# Minibinder mutations against a Bacillaceae acetyltransferase

The target is an acetyltransferase from Bacillaceae, possibly a single domain of it.

Target sequence: MKILKASIKDAGTIAPLFNAYRIFYSQPSDLEGAAQFLKDRLEKEESVIFIAEDEYGAAGFVQLYPSFTSVGMQRIWILNDLFVAEHARGKGVGQKLIDQAVELCRETGAKALNLETSITNKGAQRLYEKNSFVKTEDCFFYSLRI

The site spans a helical surface and the loops beside it. The binder is a helical protein of 76 residues.

Starting binder: SEEESEEEKLLITLAFLAAQLFEYAKNGDEKLKKEAANVIKNLIEAAKKGDVEKLKKIHKKFYKLLKKAFEEKRKQ

The predicted pose of the binder on its target:
């Protein structure tokens, strides 16, 4: 198992995992769209992706979006996607991907690594809390559909 | 249950890869359709025998074939 930072040439390697991740969240399968989305994010440098690879191919990935907090005048990262293929679960892959995301924060001088997870996703909540993420409950999140 | 065997976990991963390969193959040329059918046949045979080492080889082949199919479609 090794962790590597994705470049645009890796979009095809990640795409099956990203498509599976989307299907897990009740989206229709769209492998070509998944690959193009990843390519666009990497080409435009709008995300950073780390891949966990085993000897068979991609075993997991994490996608991070750059962001800032204006009041604090600080760089942050958003851990937007974390997925581990079923065959690779229970082997510490998710932990290694989180460790790499934290290292990105240190390397870039970021002051926080933020994420959102479903209130029903207890497994993800346990993983994040094990890694010292602290749940925050002092904000409303508003959304306007366009 | 929350605990699954290593073989069951591998089969679940392979099921997702097979479905995606089939999705690409139905819109691909006849060579890709034949390769996809052959890989899926081999998956079924290996699964019926519980042949974990063959399942692992098939896993690597799925990724190679999906990557190849994606790259060929991008050239169009």
């Amino acid at each position: 198992m090794k962790i590597l930072k994705a470049s645009i040439k890796d979009a095809g390697t990640i795409a099956p995992l990203f498509n599976a991740y989307r299907i897990f969240y009740s989206q229709p399968s769209d492998l070509e769209g998944a690959a193009q989305f990843l390519k666009d994010r990497l080409e435009k440098e709008e995300s950073v992706i780390f891949i966990a690879e085993d000897e068979y191919g991609a075993a997991g990935f994490v996608q991070l979006y750059p962001s800032f907090t204006s009041v604090g005048m600080q760089r942050i990262w958003i851990l937007n996607d974390l997925f581990v293929a079923e065959h690779a679960r229970g082997k510490g892959v998710g932990q290694k991907l989180i460790d790499q995301a934290v290292e990105l924060c240190r390397e870039t001088g970021a002051k926080a690594l933020n994420l959102e997870t479903s209130i029903t996703n207890k497994g993800a909540q346990r993983l994040y809390e094990k890694n010292s993420f602290v749940k925050t409950e002092d904000c409303f999140f508003y959304s306007l559909r366009i | 249950s929350e605990e699954e065997s290593e073989e069951e976990k591998l089969l679940i991963t392979l099921a997702f890869l097979a479905a995606q390969l089939f999705e690409y193959a139905k819109n691909g040329d006849e060579k890709l359709k034949k390769e996809a059918a052959n890989v899926i046949k081999n998956l079924i045979e290996a699964a019926k025998k519980g042949d974990v080492e063959k399942l692992k080889k098939i896993h690597k082949k799925f990724y190679k074939l999906l990557k190849k199919a994606f790259e060929e479609k991008r050239k169009q």

All structures and effects here come from computational prediction, and none has experimental confirmation. Each candidate is compared with the reference, the best design up to that point.

## Asparagine in place of Thr13

Once asparagine is introduced, the binder becomes a much weaker predicted binder, with no reliable pose. The binder's Thr13 hydrogen-bonds to the backbone of target Glu86 and His87 and to the His87 side chain. Asparagine may fit this polar arrangement poorly. The starting design remains the reference.

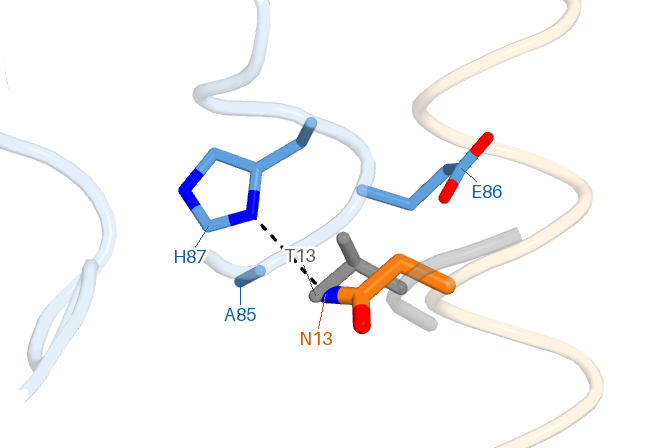
Asparagine in place of Thr13 near target Ala85, Glu86 and His87, with the old side chain gray, the new one orange and target residues blue. Dashes in these pictures mark polar contacts in a single prediction; the text follows the consensus of the predictions, so the two can differ.

## Glycine in place of Lys9, leucine in place of His59, tryptophan in place of Lys73

Once these mutations are made, the modelled interaction is strengthened. Gly9 gives up lysine's contacts with target Glu86 and Arg89 for a backbone-to-backbone hydrogen bond with His87. Leu59 touches target Tyr56 and His87, as histidine did. Trp73 loses a salt bridge to target Glu32 but lies against both Glu32 and Ala35. This candidate cannot apportion the credit, and all three mutations enter the reference.

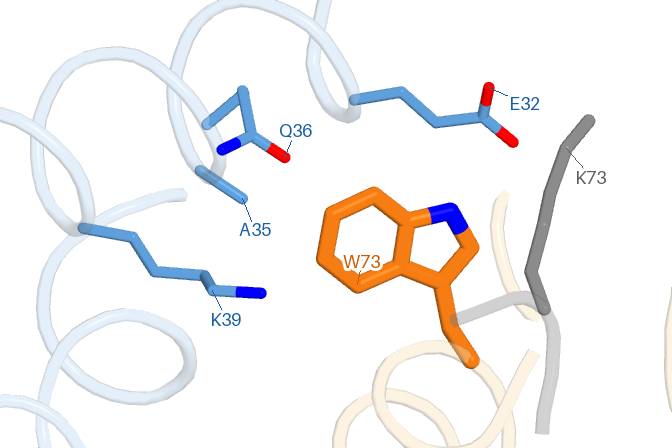
Tryptophan in place of Lys73, with target Glu32, Ala35, Gln36 and Lys39.

## Phenylalanine in place of Lys56, isoleucine in place of Lys60

The computed verdict on this pair is detrimental. Both lysines rest against target Tyr56, and Lys60 also hydrogen-bonds to the Glu55 backbone. The binder adopts a different pose, in which neither replacement holds a steady contact. Flexible chains with polar tips may suit this loop better. The lysines stay.

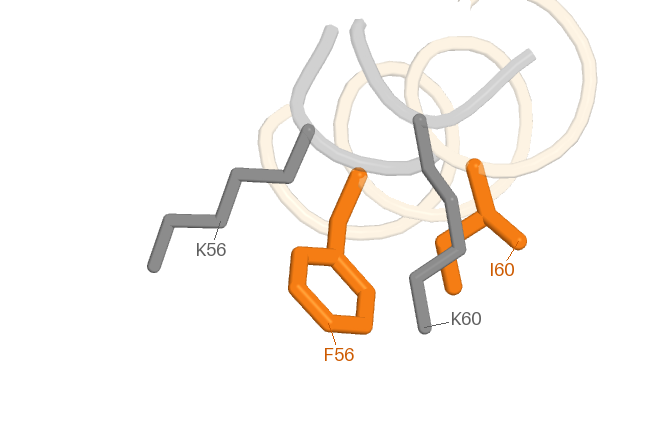
Phenylalanine in place of Lys56 and isoleucine in place of Lys60, with the old binder laid onto the new pose.

## Lysine in place of Tyr24

With lysine introduced, the binder is predicted to bind far more weakly and has no dependable pose. Its Tyr24 lies against target Leu31, a nonpolar partner that probably favors a ring over a charged chain. Tyr24 is kept.

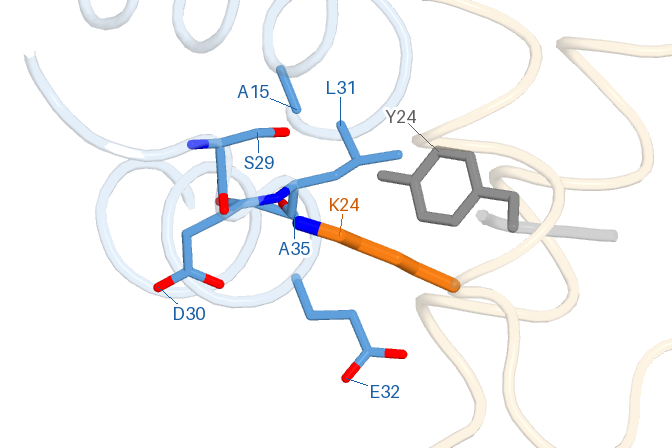
Lysine in place of Tyr24, laid onto the earlier pose, near target Leu31, Glu32 and Ala35.

## Lysine in place of Gly9

Once this reversal is made, the predicted interaction is undermined. The pose shifts, and lysine touches target Glu86 and His87 and bonds to the Arg89 backbone, but the backbone bond to His87 disappears. Glycine, having no side chain, plausibly lets the two backbones approach. It stays.

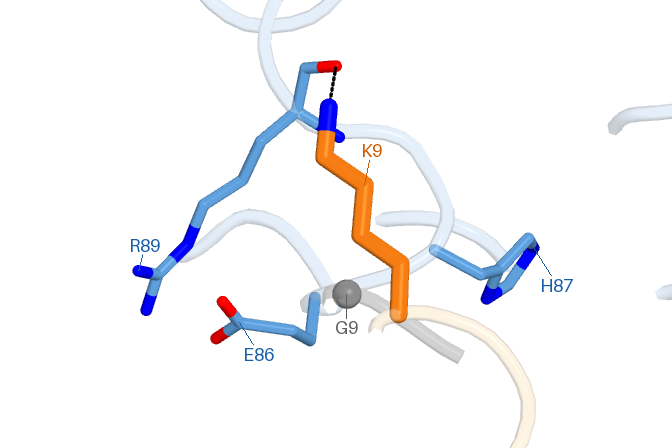
Lysine in place of Gly9, with target Glu86, His87 and Arg89.

## Methionine in place of Leu59

The methionine variant is computed to be detrimental. Leucine touches target Tyr56 and His87, whereas methionine reaches only Tyr56, and the binder's Lys60 slips off that ring. Branched leucine may fill this space better, and it is retained.

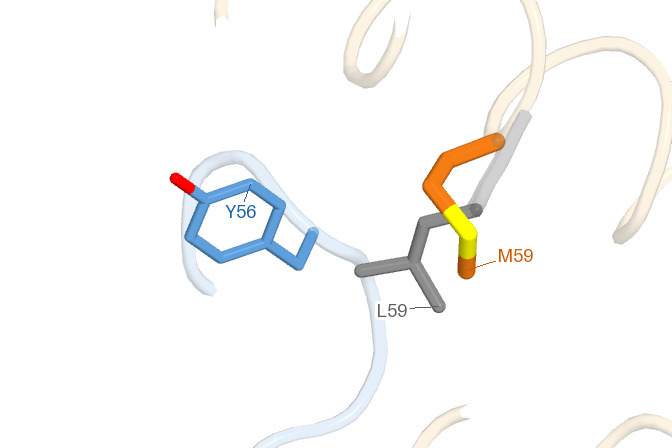
Methionine in place of Leu59 beside target Tyr56, with the old binder laid onto the new pose.

## Methionine in place of Gln20

Once methionine is introduced here, the binder becomes a much tighter predicted binder. Glutamine hydrogen-bonds to target Asn19 and the Pro16 backbone. Methionine forgoes those bonds and nestles against Ala15, Pro16 and Leu31, while the binder's Leu17 gains contact with Pro16. Covering this nonpolar patch apparently outweighs the lost bonds, as well as Leu59's lost contact with target His87. Met20 joins the reference.

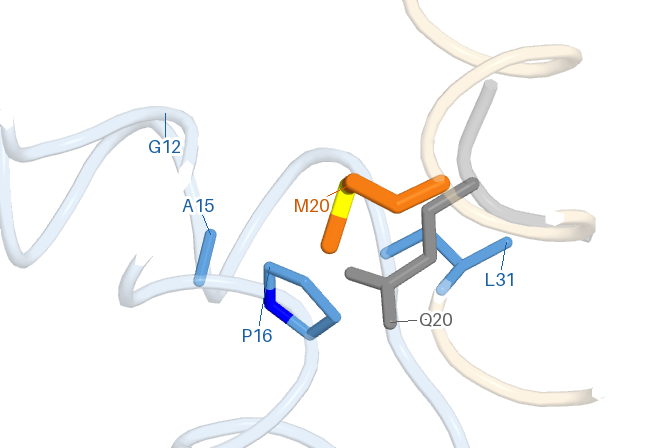
Methionine in place of Gln20, with target Ala15, Pro16 and Leu31 and the old binder laid onto the new pose.

## Lysine in place of Trp73

Restoring lysine undermines the modelled interaction. Tryptophan now covers target Glu32, Ala35 and Gln36. Lysine regains the Glu32 salt bridge but leaves the other residues, and the pose shifts. Broad coverage of this helix seems worth more than an exposed charge pair, so Trp73 stays.

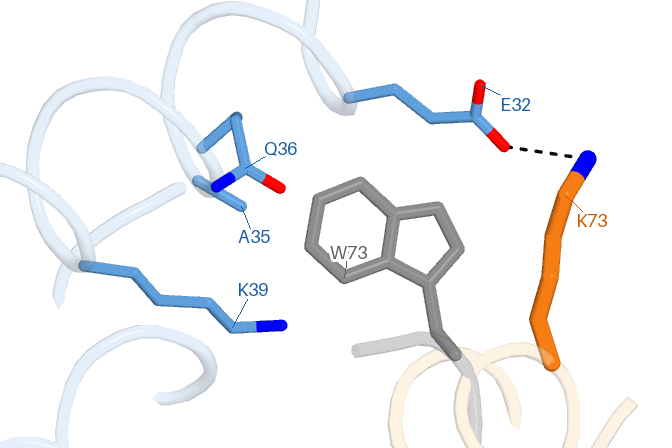
Lysine in place of Trp73, with target Glu32, Ala35, Gln36 and Lys39.

## Arginine in place of Glu8, tyrosine in place of Phe70

The predicted verdict on this candidate is beneficial. Binder position 8 has no steady target contact before or after. Tyr70 keeps phenylalanine's contacts with target Ala11 and Gly12, adds Lys9, and hydrogen-bonds to the Ile8 backbone. Its hydroxyl offers a plausible explanation, although neither mutation is tested alone. Both are carried forward.

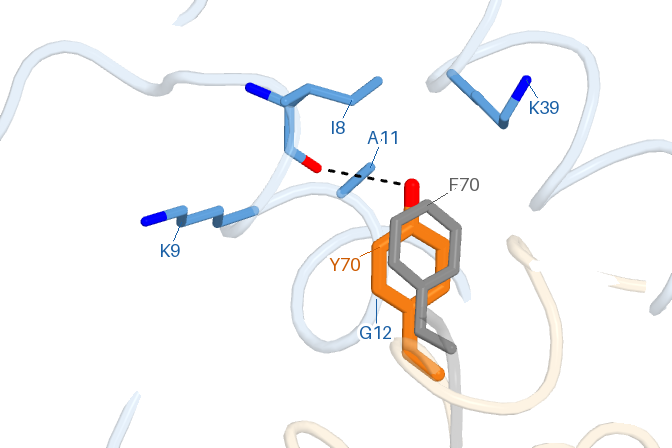
Tyrosine in place of Phe70, with target Ile8, Lys9, Ala11 and Gly12.

## Aspartate in place of Thr13

Once aspartate is introduced, the binder is predicted to be neither appreciably tighter nor weaker. Aspartate keeps threonine's hydrogen bonds to target Glu86 and His87, and its packing moves from His87 to Ala85 and Glu86. Preserved bonding may explain the tolerance. The contacts do not show why similarly sized asparagine fares so poorly, though that mutation was made in the starting design. Thr13 remains.

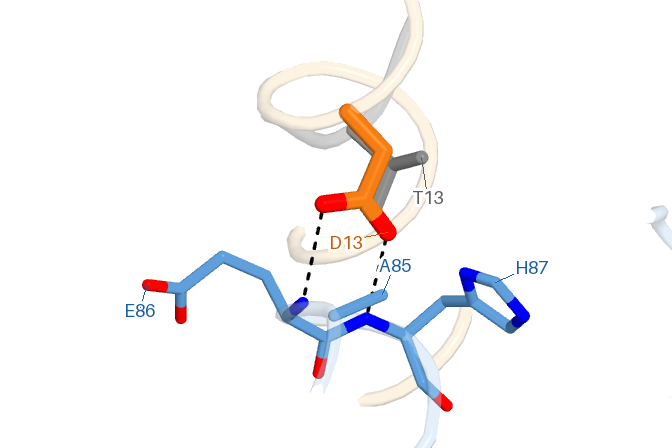
Aspartate in place of Thr13, with target Ala85, Glu86 and His87.

## Phenylalanine in place of Leu66

This mutation severely undermines the computed interaction. Leucine only grazes target Gly12, Thr13 and Pro16. Phenylalanine presses against Pro16 and Leu31, while the binder's Leu17, Ala19 and Met20 lose contact with target Pro16, Leu31 and Ala15, respectively. The ring probably crowds a patch that is already well covered. Leu66 stays.

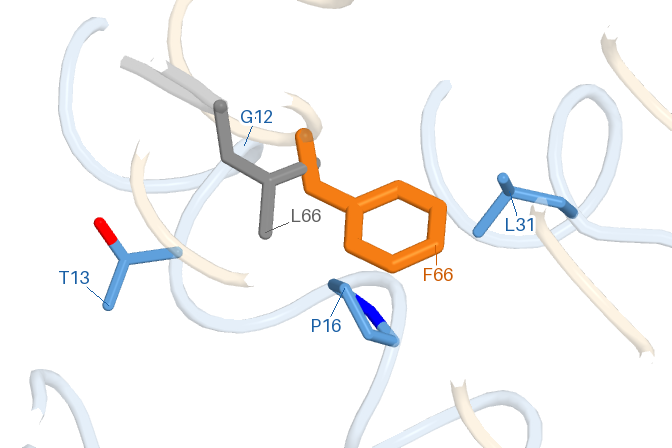
Phenylalanine in place of Leu66, with target Gly12, Thr13, Pro16 and Leu31.

## Isoleucine in place of Tyr63

The isoleucine variant is predicted to be strongly detrimental, and no credible pose emerges. The binder's Tyr63 contacts target Thr13, Tyr56, Gly57 and Ala58 and hydrogen-bonds to the Ala58 backbone. Isoleucine lacks both the reach and the hydroxyl, either of which could matter. Tyr63 is kept.

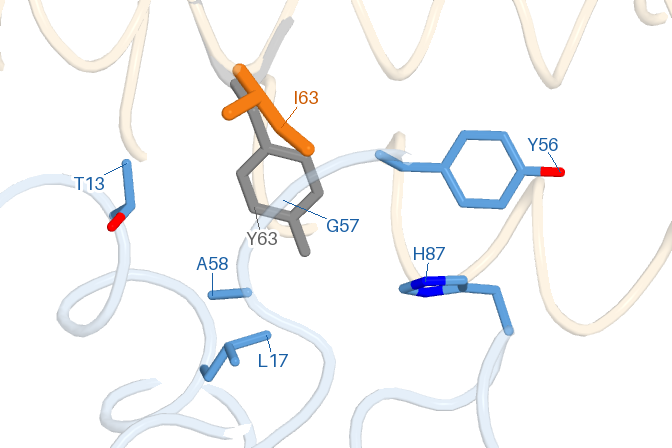
Isoleucine in place of Tyr63, laid onto the earlier pose, near target Thr13, Tyr56, Gly57 and Ala58.

## Histidine in place of Tyr24, phenylalanine in place of Leu59

With both introduced, the binder is expected to bind much more weakly, and its placement is uncertain. Tyr24 by now touches target Gly12 and Ala35 and bonds to the Gly12 backbone, which histidine may be too short to reach. Phenylalanine may crowd Leu59's space by target Tyr56 and His87. Either could be responsible, and neither is kept.

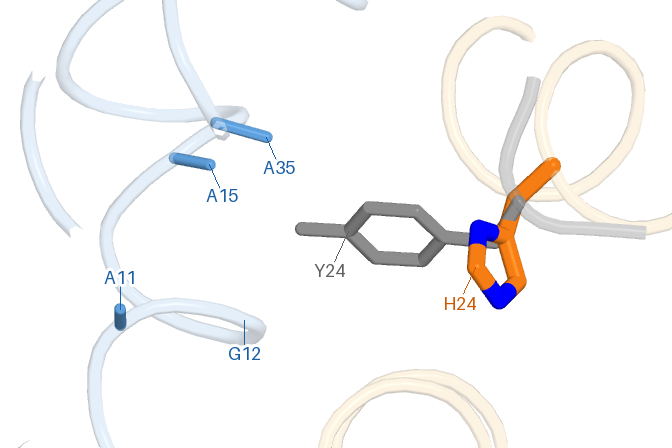
Histidine in place of Tyr24, laid onto the earlier pose, near target Gly12, Ala15 and Ala35.

## Isoleucine in place of Arg74

Once this mutation is made, the predicted interaction is preserved about as in the reference. Both side chains lean on target Lys39, suggesting that this contact does not depend on charge. Arg74 remains.

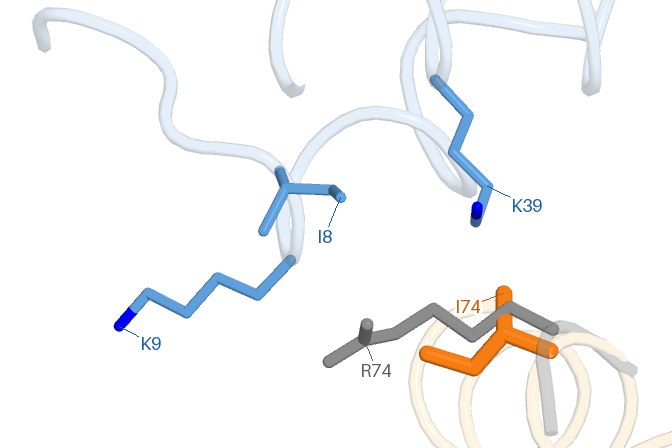
Isoleucine in place of Arg74, with target Ile8, Lys9 and Lys39.

## Aspartate in place of Leu10, glutamine in place of Met20, arginine in place of Glu71

The computed verdict is strongly detrimental. The binder docks differently, and Gln20 bonds to the backbone of target Ala58, leaving methionine's nonpolar patch. Asp10 loses leucine's contact with target His87. Glu71 only brushes target Lys9, and Arg71 has no lasting contact. Losing Met20 probably contributes, given its earlier benefit, but the effects are not separated. None is kept.

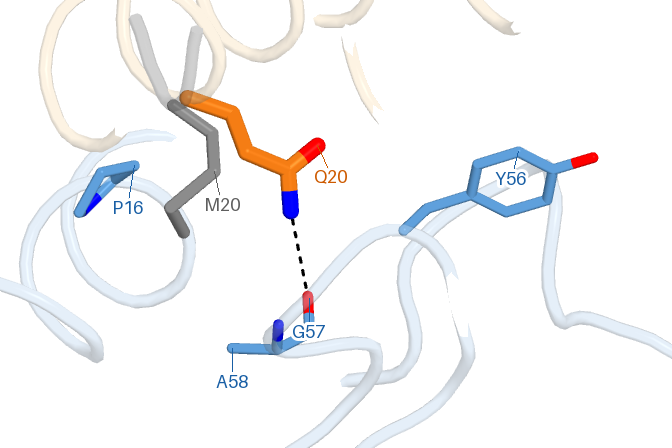
Glutamine in place of Met20, with target Pro16, Tyr56, Gly57 and Ala58 and the old binder laid onto the new pose.

## Leucine in place of Glu6, alanine in place of Val39, threonine in place of Ile58

Once these are introduced, the binder becomes a far weaker predicted binder and takes a different pose. None of these positions steadily touches the target before or after, so direct contacts do not explain the loss. Replacing Val39 and Ile58 might loosen the binder's own core. The reference is unchanged.

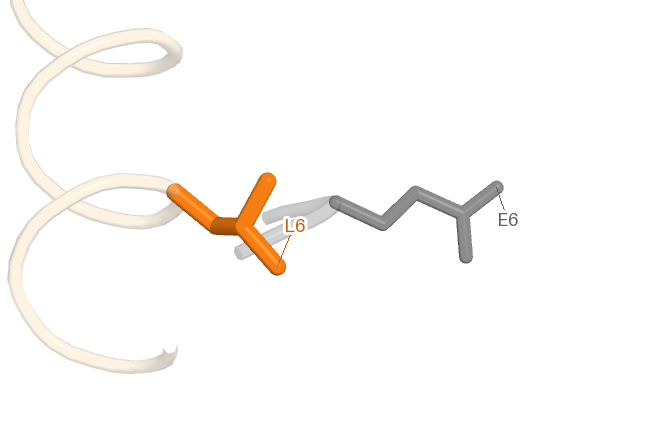
Leucine in place of Glu6, with the old binder laid onto the new pose.

## The resulting design and the target's preferences

The best design carries Arg8, Gly9, Met20, Leu59, Tyr70 and Trp73. It is predicted to bind far better than the starting design, with a confidently modelled interface.

Final binder: SEEESEERGLLITLAFLAAMLFEYAKNGDEKLKKEAANVIKNLIEAAKKGDVEKLKKILKKFYKLLKKAYEEWRKQ

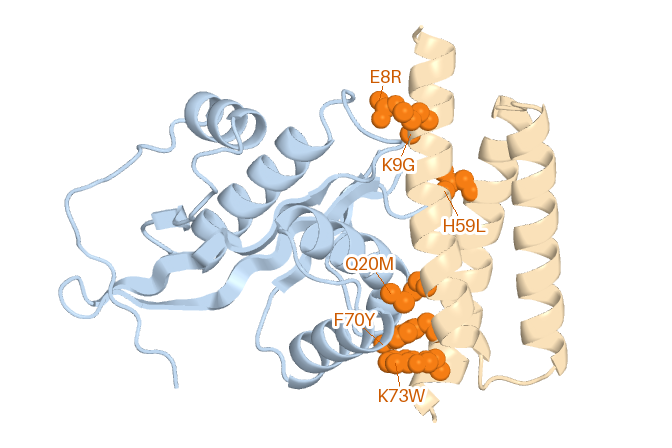
The final complex, with the target pale blue, the binder pale orange and side chains that differ from the start as orange spheres.

On the binder's first helix, the predictions favor methionine at 20 over the target's nonpolar Ala15, Pro16 and Leu31, with tyrosine at 24. Against the target's Glu86–His87 loop, they favor glycine at 9 and hydrogen bonds from threonine, or about equally aspartate, at 13.

On the third helix, they favor Tyr63 reaching the target's backbone, Trp73 covering a helix face, and Leu59 beside target Tyr56. Tyr70 and the lysines at 56 and 60 are supported only by paired mutations, while position 74 accepts arginine or isoleucine.

The predictions argue against extra bulk at binder position 66, asparagine at 13, lysine at 24, and trading Met20 or Trp73 for polar contacts. They also counsel caution with residues away from the interface, which may hold the binder in shape.